# Fitting a minibinder to an alanine patch on YwnH

How does a small protein grip a surface that offers little to hold? This site on YwnH, a putative phosphinothricin acetyltransferase, centres on a helical stretch of alanines, bordered by leucines, a tryptophan and mostly acidic charges. Alanine offers only a methyl group to bury, while charged side chains are costly to pull out of water.

The target sequence was: MIQIQAMLPLHAADVLAIYEEGLATGQATFTTQVPSWAEWDGSHLLHSRLVALEEERVLGWAALSAVSARHCYRGVAELSLYIEASRRGQGLGQLLLEHLIKESEANGIWTLQSSTFPENRASLRLQKRWGFREIGYRERIARLQGVWRNTLLLERRSPVVGAV

The 78-residue minibinder started as: LSYTREDARRIDREAFEVVKKLAADPNYSAEDFDLAVRAAVLIHRLEVYHRNPGRRSPETLERLIEFYLRKLEEVASR

Predicted starting complex, target first:
């Protein structure tokens, strides 16, 4: 049985191991490039940190980061969602995203944003099913491993937080 | 240094238990926790290597693992 639970410090190593796997995209990274837990912890909001568990095994995680330090954007967050490579395509992304949306709204987030590669059609379909819309195509916005990458910026406005 | 698949699984579990112990102990330093987490992630790469050779040079990984295993033993003994 898969359960979504709050991320705890004891999950830190699994979170970073899954994160590194997702960032590597099949190529070796520099051996000292894995962020410390303090760096990861300081760059993500303290609420809306979730793990997908099968017994004690972490299969994936989701968390939020601030879009801006300005007070008027406190309710806008960018999501990160990562699934262990061997468990992708099994509905874990939907389960994490559903819970993340609910947790984010409970904590006052009125807008979620994501950056998604246009080639990742499964992620785009999932996000759109859960109310995300494309708000921009970003041409050659970043250079990863010597290759210029495009991204789609997606956004979901909560229908309940800040409705009035 | 040559780690069997069984060795890799054992030390991976041991590294996770150190992280879990430190997470439950209010008297540890944040520096010790960060070291333990980093060591656990690197040690986990050895287990991944035994499943999918070619993600990283095994010689470089083994040297890093030796360094971090010693650091984990120091932290665990405090």
């Amino acid at each position: 049985m898969i359960q979504i639970q709050a991320m705890l410090p004891l999950h830190a190593a699994d979170v970073l191991a899954i994160y590194e796997e997702g960032l590597a995209t099949g190529q070796a990274t520099f051996t000292t490039q894995v962020p410390s837990w303090a760096e990861w912890d300081g760059s993500h909001l303290l609420h809306s940190r979730l793990v997908a568990l099968e017994e004690e095994r972490v299969l994936g995680w989701a968390a939020l980061s601030a879009v801006s330090a300005r007070h008027c954007y406190r309710g806008v967050a960018e999501l990160s969602l990562y699934i262990e490579a061997s468990r992708r395509g099994q509905g874990l992304g939907q389960l994490l995203l559903e819970h993340l949306i609910k947790e984010s709204e409970a904590n006052g987030i009125w807008t979620l944003q994501s950056s998604t590669f246009p080639e990742n059609r499964a992620s785009l379909r999932l996000q759109k099913r859960w109310g995300f819309r494309e708000i921009g195509y970003r041409e050659r916005i970043a250079r990863l491993q010597g290759v210029w990458r495009n991204t789609l910026l997606l956004e979901r406005r909560s229908p309940v937080v800040g409705a009035v | 240094l040559s780690y069997t698949r069984e060795d890799a699984r054992r030390i991976d579990r041991e590294a996770f238990e150190v992280v879990k112990k430190l997470a439950a102990d209010p008297n540890y330093s944040a520096e010790d926790f960060d070291l333990a987490v980093r060591a656990a992630v690197l040690i986990h790469r050895l287990e991944v290597y035994h499943r999918n050779p070619g993600r990283r040079s095994p010689e470089t990984l083994e040297r890093l693992i030796e360094f971090y295993l010693r650091k984990l033993e120091e932290v665990a003994s405090r």

All structures here were predicted, and every outcome was computed from them rather than measured.

In the starting model, the binder's first helix placed Phe16 against target Asp14, and Ala23 against target Pro9 and Leu10. Its second helix laid Phe33, Val37 and Val41 across the nonpolar patch, while Arg45 paired with target Glu20. A script chose the mutations, and each candidate was compared with the baseline, the best design up to that point.

## 1. His44Arg/Arg56Asn

His44Arg/Arg56Asn came out ahead in the prediction. On the second helix, His44 had only grazed target Ala17, whereas arginine also brushed target Asp14, bringing positive charge toward an acid. In the binder's loop, Arg56 had lacked a steady partner, and Asn56 rested against target Phe30. Elsewhere, binder Lys20 gained a salt bridge to target Glu56. This comparison could not separate the mutations, and both entered the baseline.

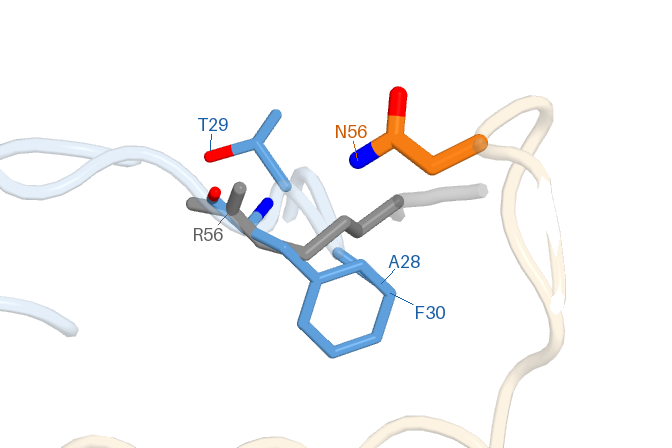
Arg56Asn near target Ala28, Thr29 and Phe30, with the old binder overlaid on the new pose, the old side chain in gray, the new one in orange and target residues in blue. Each close-up shows one of several predicted models, with close polar atoms joined by dashes; the discussion ignores those that don't recur across predictions.

## 2. Phe33Met

Phe33Met was predicted to impair binding severely and was dropped. Phe33, on the second helix, had nestled against target Pro9, Ala12 and Trp37. With methionine, the binder could not be placed with confidence. A flat, rigid ring probably suited the proline and tryptophan surfaces better than a flexible chain.

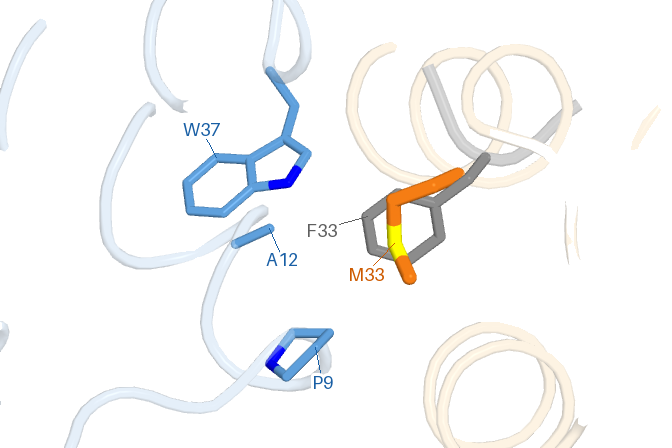
Phe33Met beside target Pro9, Ala12 and Trp37.

## 3. Arg45Ile

Arg45Ile sharply decreased predicted affinity, so the baseline stood. From the second helix, Arg45 had formed a salt bridge with target Glu20 and hydrogen bonds to the backbone of target Phe30 and Thr31. The candidate had no reliable pose, plausibly because isoleucine supplies neither charge nor side-chain hydrogen bonds.

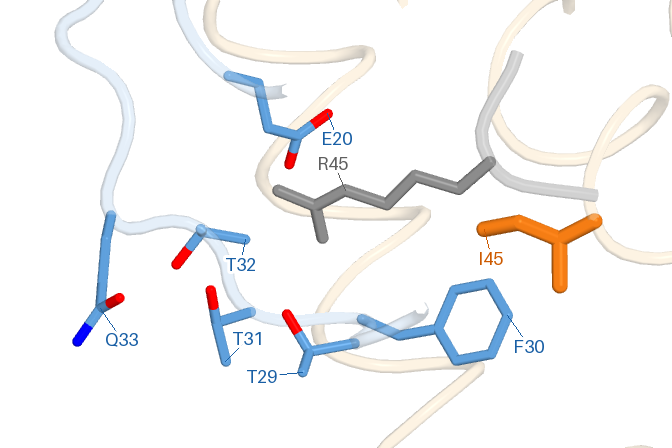
Arg45Ile overlaid on the earlier design's pose, near target Glu20 and Thr29 through Gln33.

## 4. Leu42Ile/Ser57Thr

Leu42Ile/Ser57Thr was computed to be favorable and became the baseline. On the second helix, Leu42 had made no lasting target contact, and Ile42 only skimmed target Thr32. Loop position 57 had no steady partner before or after. Binder Arg44 settled against target Ala17, while binder Phe16 left target Ala13 and Asp14. These contacts did not clearly explain the gain or identify the mutation responsible.

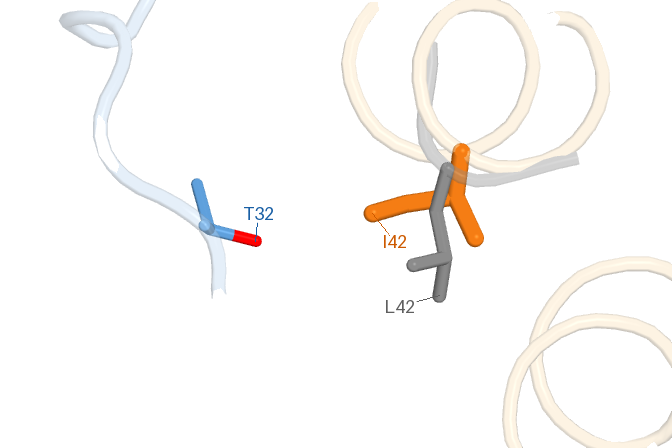
Leu42Ile next to target Thr32.

## 5. Asn56Arg

Asn56Arg, which restored the original loop residue, was predicted to improve binding and was carried forward. Asn56 had by now been resting on target Ala28 and hydrogen bonding to its backbone, while arginine made no consistent target contact.

Elsewhere, binder Asp12 gained a salt bridge to target Arg57, and binder Phe16 leaned against that same arginine. Releasing the loop may have let the first helix sit better, a reminder that a local hydrogen bond need not help the whole interface.

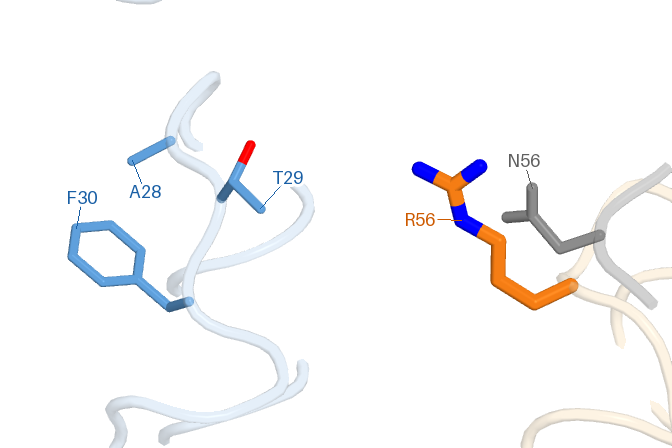
Asn56Arg near target Ala28, Thr29 and Phe30.

## 6. Phe16Gln

Phe16Gln came out behind in the prediction and was set aside. The ring on the first helix had lain against target Leu10, Glu56 and Arg57. Glutamine made only glancing contact with target Leu10, Ala13 and Asp14, and the bridge from binder Asp12 to target Arg57 disappeared. Even charged side chains have hydrocarbon stems, which phenylalanine probably covered better than a polar amide could.

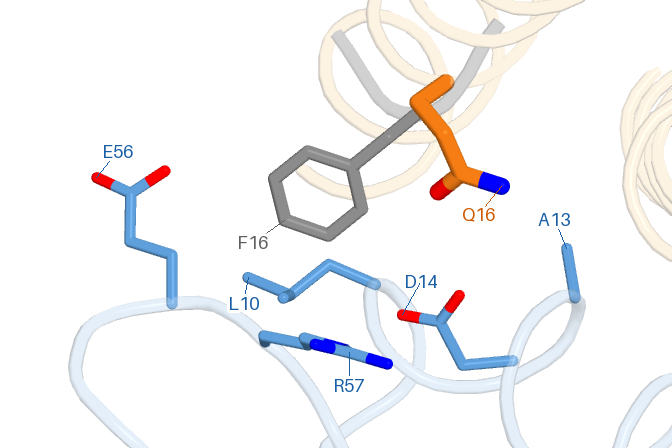
Phe16Gln among target Leu10, Ala13, Asp14, Glu56 and Arg57.

## 7. Arg44His

The reversion Arg44His caused a large decrease in predicted affinity, so arginine stayed. Histidine kept the contact with target Ala17 but lost the salt bridge that Arg44 had developed with target Asp14. Binder Asp12 also parted from target Arg57. Shorter and usually neutral, histidine was presumably a poor partner for the acid. This single mutation supported Arg44 as the useful half of the first candidate.

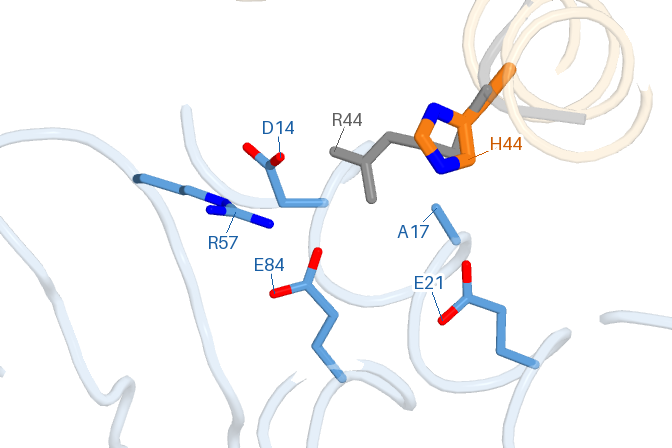
Arg44His with target Asp14, Ala17, Glu21, Arg57 and Glu84.

## 8. Val37Ile

Val37Ile was computed to be strongly unfavorable and was discarded. Val37, on the second helix, had sat against target Ala12 and Ala13. Isoleucine kept those contacts and also reached target Trp37, but binder Phe33 lost touch with target Ala12. The extra carbon may have disturbed a close fit between the helices.

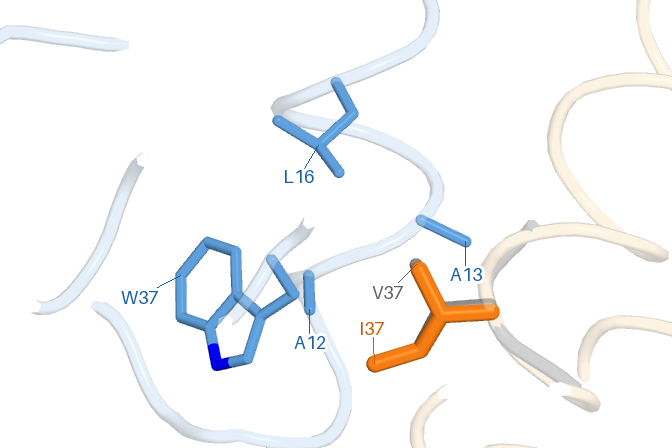
Val37Ile facing target Ala12, Ala13, Leu16 and Trp37.

## 9. Phe16Tyr

Phe16Tyr came out far behind in the prediction, leaving the baseline unchanged. Where phenylalanine had covered target Leu10, Glu56 and Arg57, tyrosine lay against target Asp14. Binder Asp12 lost its salt bridge, and binder Val19 separated from target Leu10. The hydroxyl may have been too bulky or too polar for the original placement. Together with the glutamine result, this suggested a preference for a nonpolar ring.

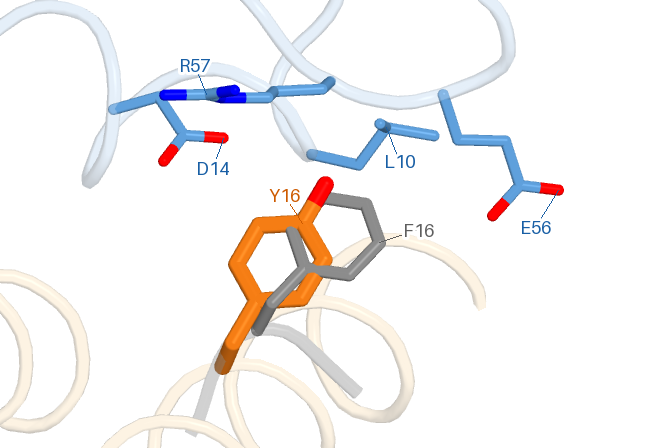
Phe16Tyr among target Leu10, Asp14, Glu56 and Arg57.

## 10. Phe33Leu/Arg44Tyr

Phe33Leu/Arg44Tyr was predicted to impair binding greatly and was not kept. No dependable arrangement of the complex emerged. The second helix had lost both the ring that met target Pro9, Ala12 and Trp37 and the charge that paired with target Asp14. Each position had already been sensitive alone, so either mutation could have contributed.

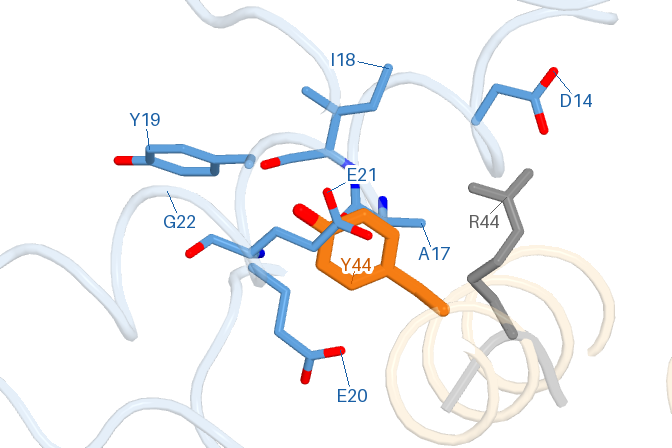
Arg44Tyr overlaid on the earlier design's pose, near target Asp14 and Ala17 through Gly22.

## 11. Val37Leu

With Val37Leu, predicted affinity decreased steeply, and valine was retained. Valine had fitted against target Ala12 and Ala13, whereas leucine left the binder's placement uncertain. Both larger side chains had now fared poorly despite their different branching, suggesting limited room opposite these alanines.

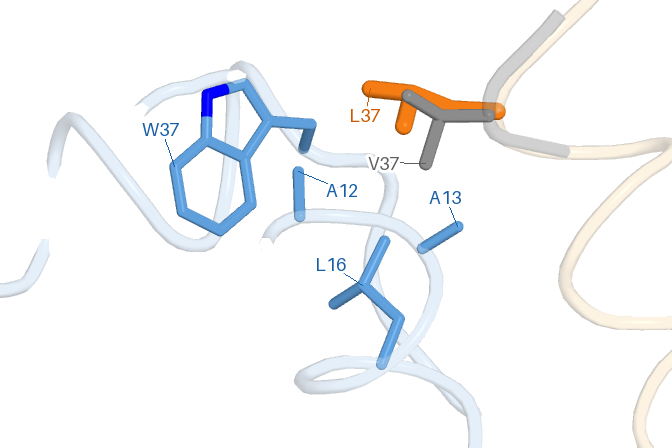
Val37Leu facing target Ala12, Ala13, Leu16 and Trp37.

## 12. Asp34Val

Asp34Val was computed to be highly unfavorable and was rejected. Asp34, on the second helix, had only lightly touched target Trp37 and Ala38, yet the candidate yielded no convincing pose. Such faint contacts did not explain the loss. Aspartate may have suited a water-exposed edge or helped stabilize the binder's own helix.

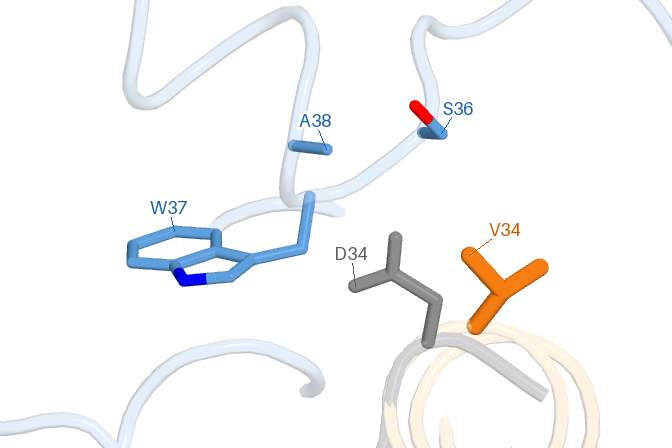
Asp34Val overlaid on the earlier design's pose, beside target Ser36, Trp37 and Ala38.

## 13. Val19Glu/Arg51Lys

Val19Glu/Arg51Lys came out far behind the baseline in the prediction and went no further. Val19, on the first helix, had touched target Leu10, while Arg51, on the second, had formed salt bridges with target Glu21 and Glu84. The mutated binder could not be positioned reliably. Placing a charge against leucine seemed the likelier problem, since lysine preserved the charge at 51, but neither mutation was tested alone.

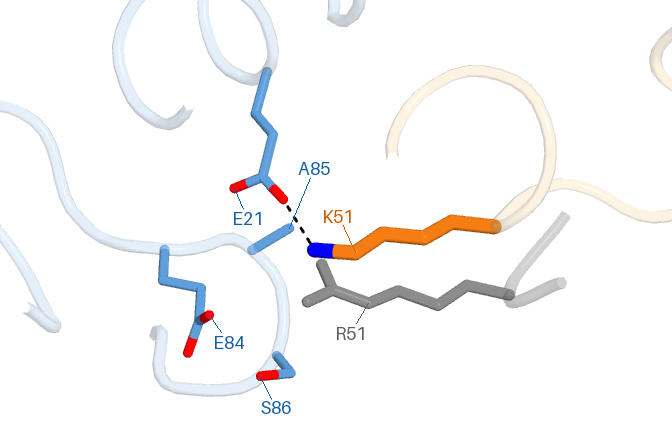
Arg51Lys near target Glu21, Glu84, Ala85 and Ser86.

## 14. Lys20Arg/Val48Phe

Lys20Arg/Val48Phe decreased predicted affinity, and the baseline held. On the first helix, Lys20 had lain against target Leu10 and formed a salt bridge with target Glu56, but arginine merely brushed the leucine. On the second, Val48 had contacted target Glu21, while phenylalanine found no steady partner. Neither equal charge nor added bulk preserved the contacts, though each mutation's share of the loss remained unknown.

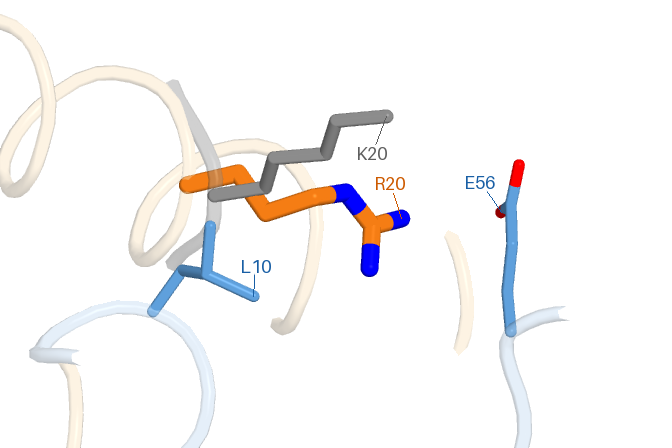
Lys20Arg beside target Leu10 and Glu56.

## 15. Val19Ile/Arg51Met

Val19Ile/Arg51Met left predicted affinity essentially unchanged and was not adopted. Isoleucine maintained valine's contact with target Leu10. Methionine gave up the salt bridges to target Glu21 and Glu84 without finding a stable contact. Those bridges may have contributed little, as is common for exposed ion pairs, or isoleucine may have offset their loss.

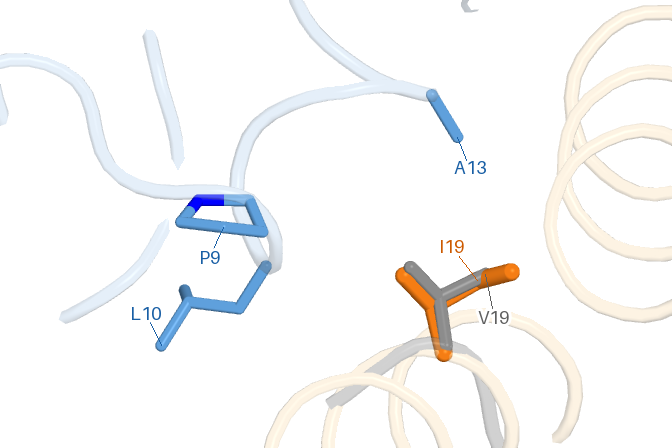
Val19Ile near target Pro9, Leu10 and Ala13.

## What the target favored

The best design was candidate 5, which came out far ahead of the start in the prediction and had a confidently modelled interface. It carried Leu42Ile/His44Arg/Ser57Thr.

Its sequence was: LSYTREDARRIDREAFEVVKKLAADPNYSAEDFDLAVRAAVIIRRLEVYHRNPGRRTPETLERLIEFYLRKLEEVASR

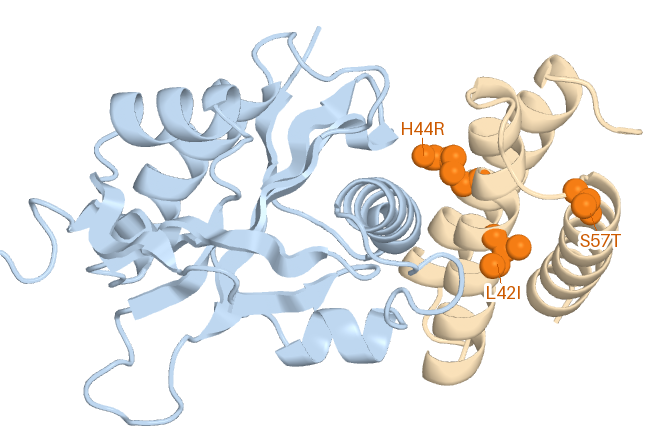
The final complex, with the target in pale blue, the binder in pale orange and the side chains changed from the start as orange spheres.

The predictions favored a closely fitted nonpolar centre. That meant an aromatic ring at binder position 33 against target Pro9 and Trp37, a compact valine at 37 opposite target Ala12 and Ala13, and phenylalanine at 16 across target Leu10, Glu56 and Arg57. Binder Val19, Ala23 and Val41 completed this surface, although the latter two were never varied.

Around it, they favored long, positive side chains facing acids, above all binder Arg44 at target Asp14 and binder Arg45 at target Glu20. Support was less direct for binder Lys20 at target Glu56 and binder Asp12 at target Arg57, and binder Arg51 appeared replaceable in the company of Ile19.

The changes to avoid, by these predictions, were extra bulk at binder position 37, polar groups at 16 and possibly 19, loss of the ring at 33 or the charge at 44 or 45, and valine in place of Asp34.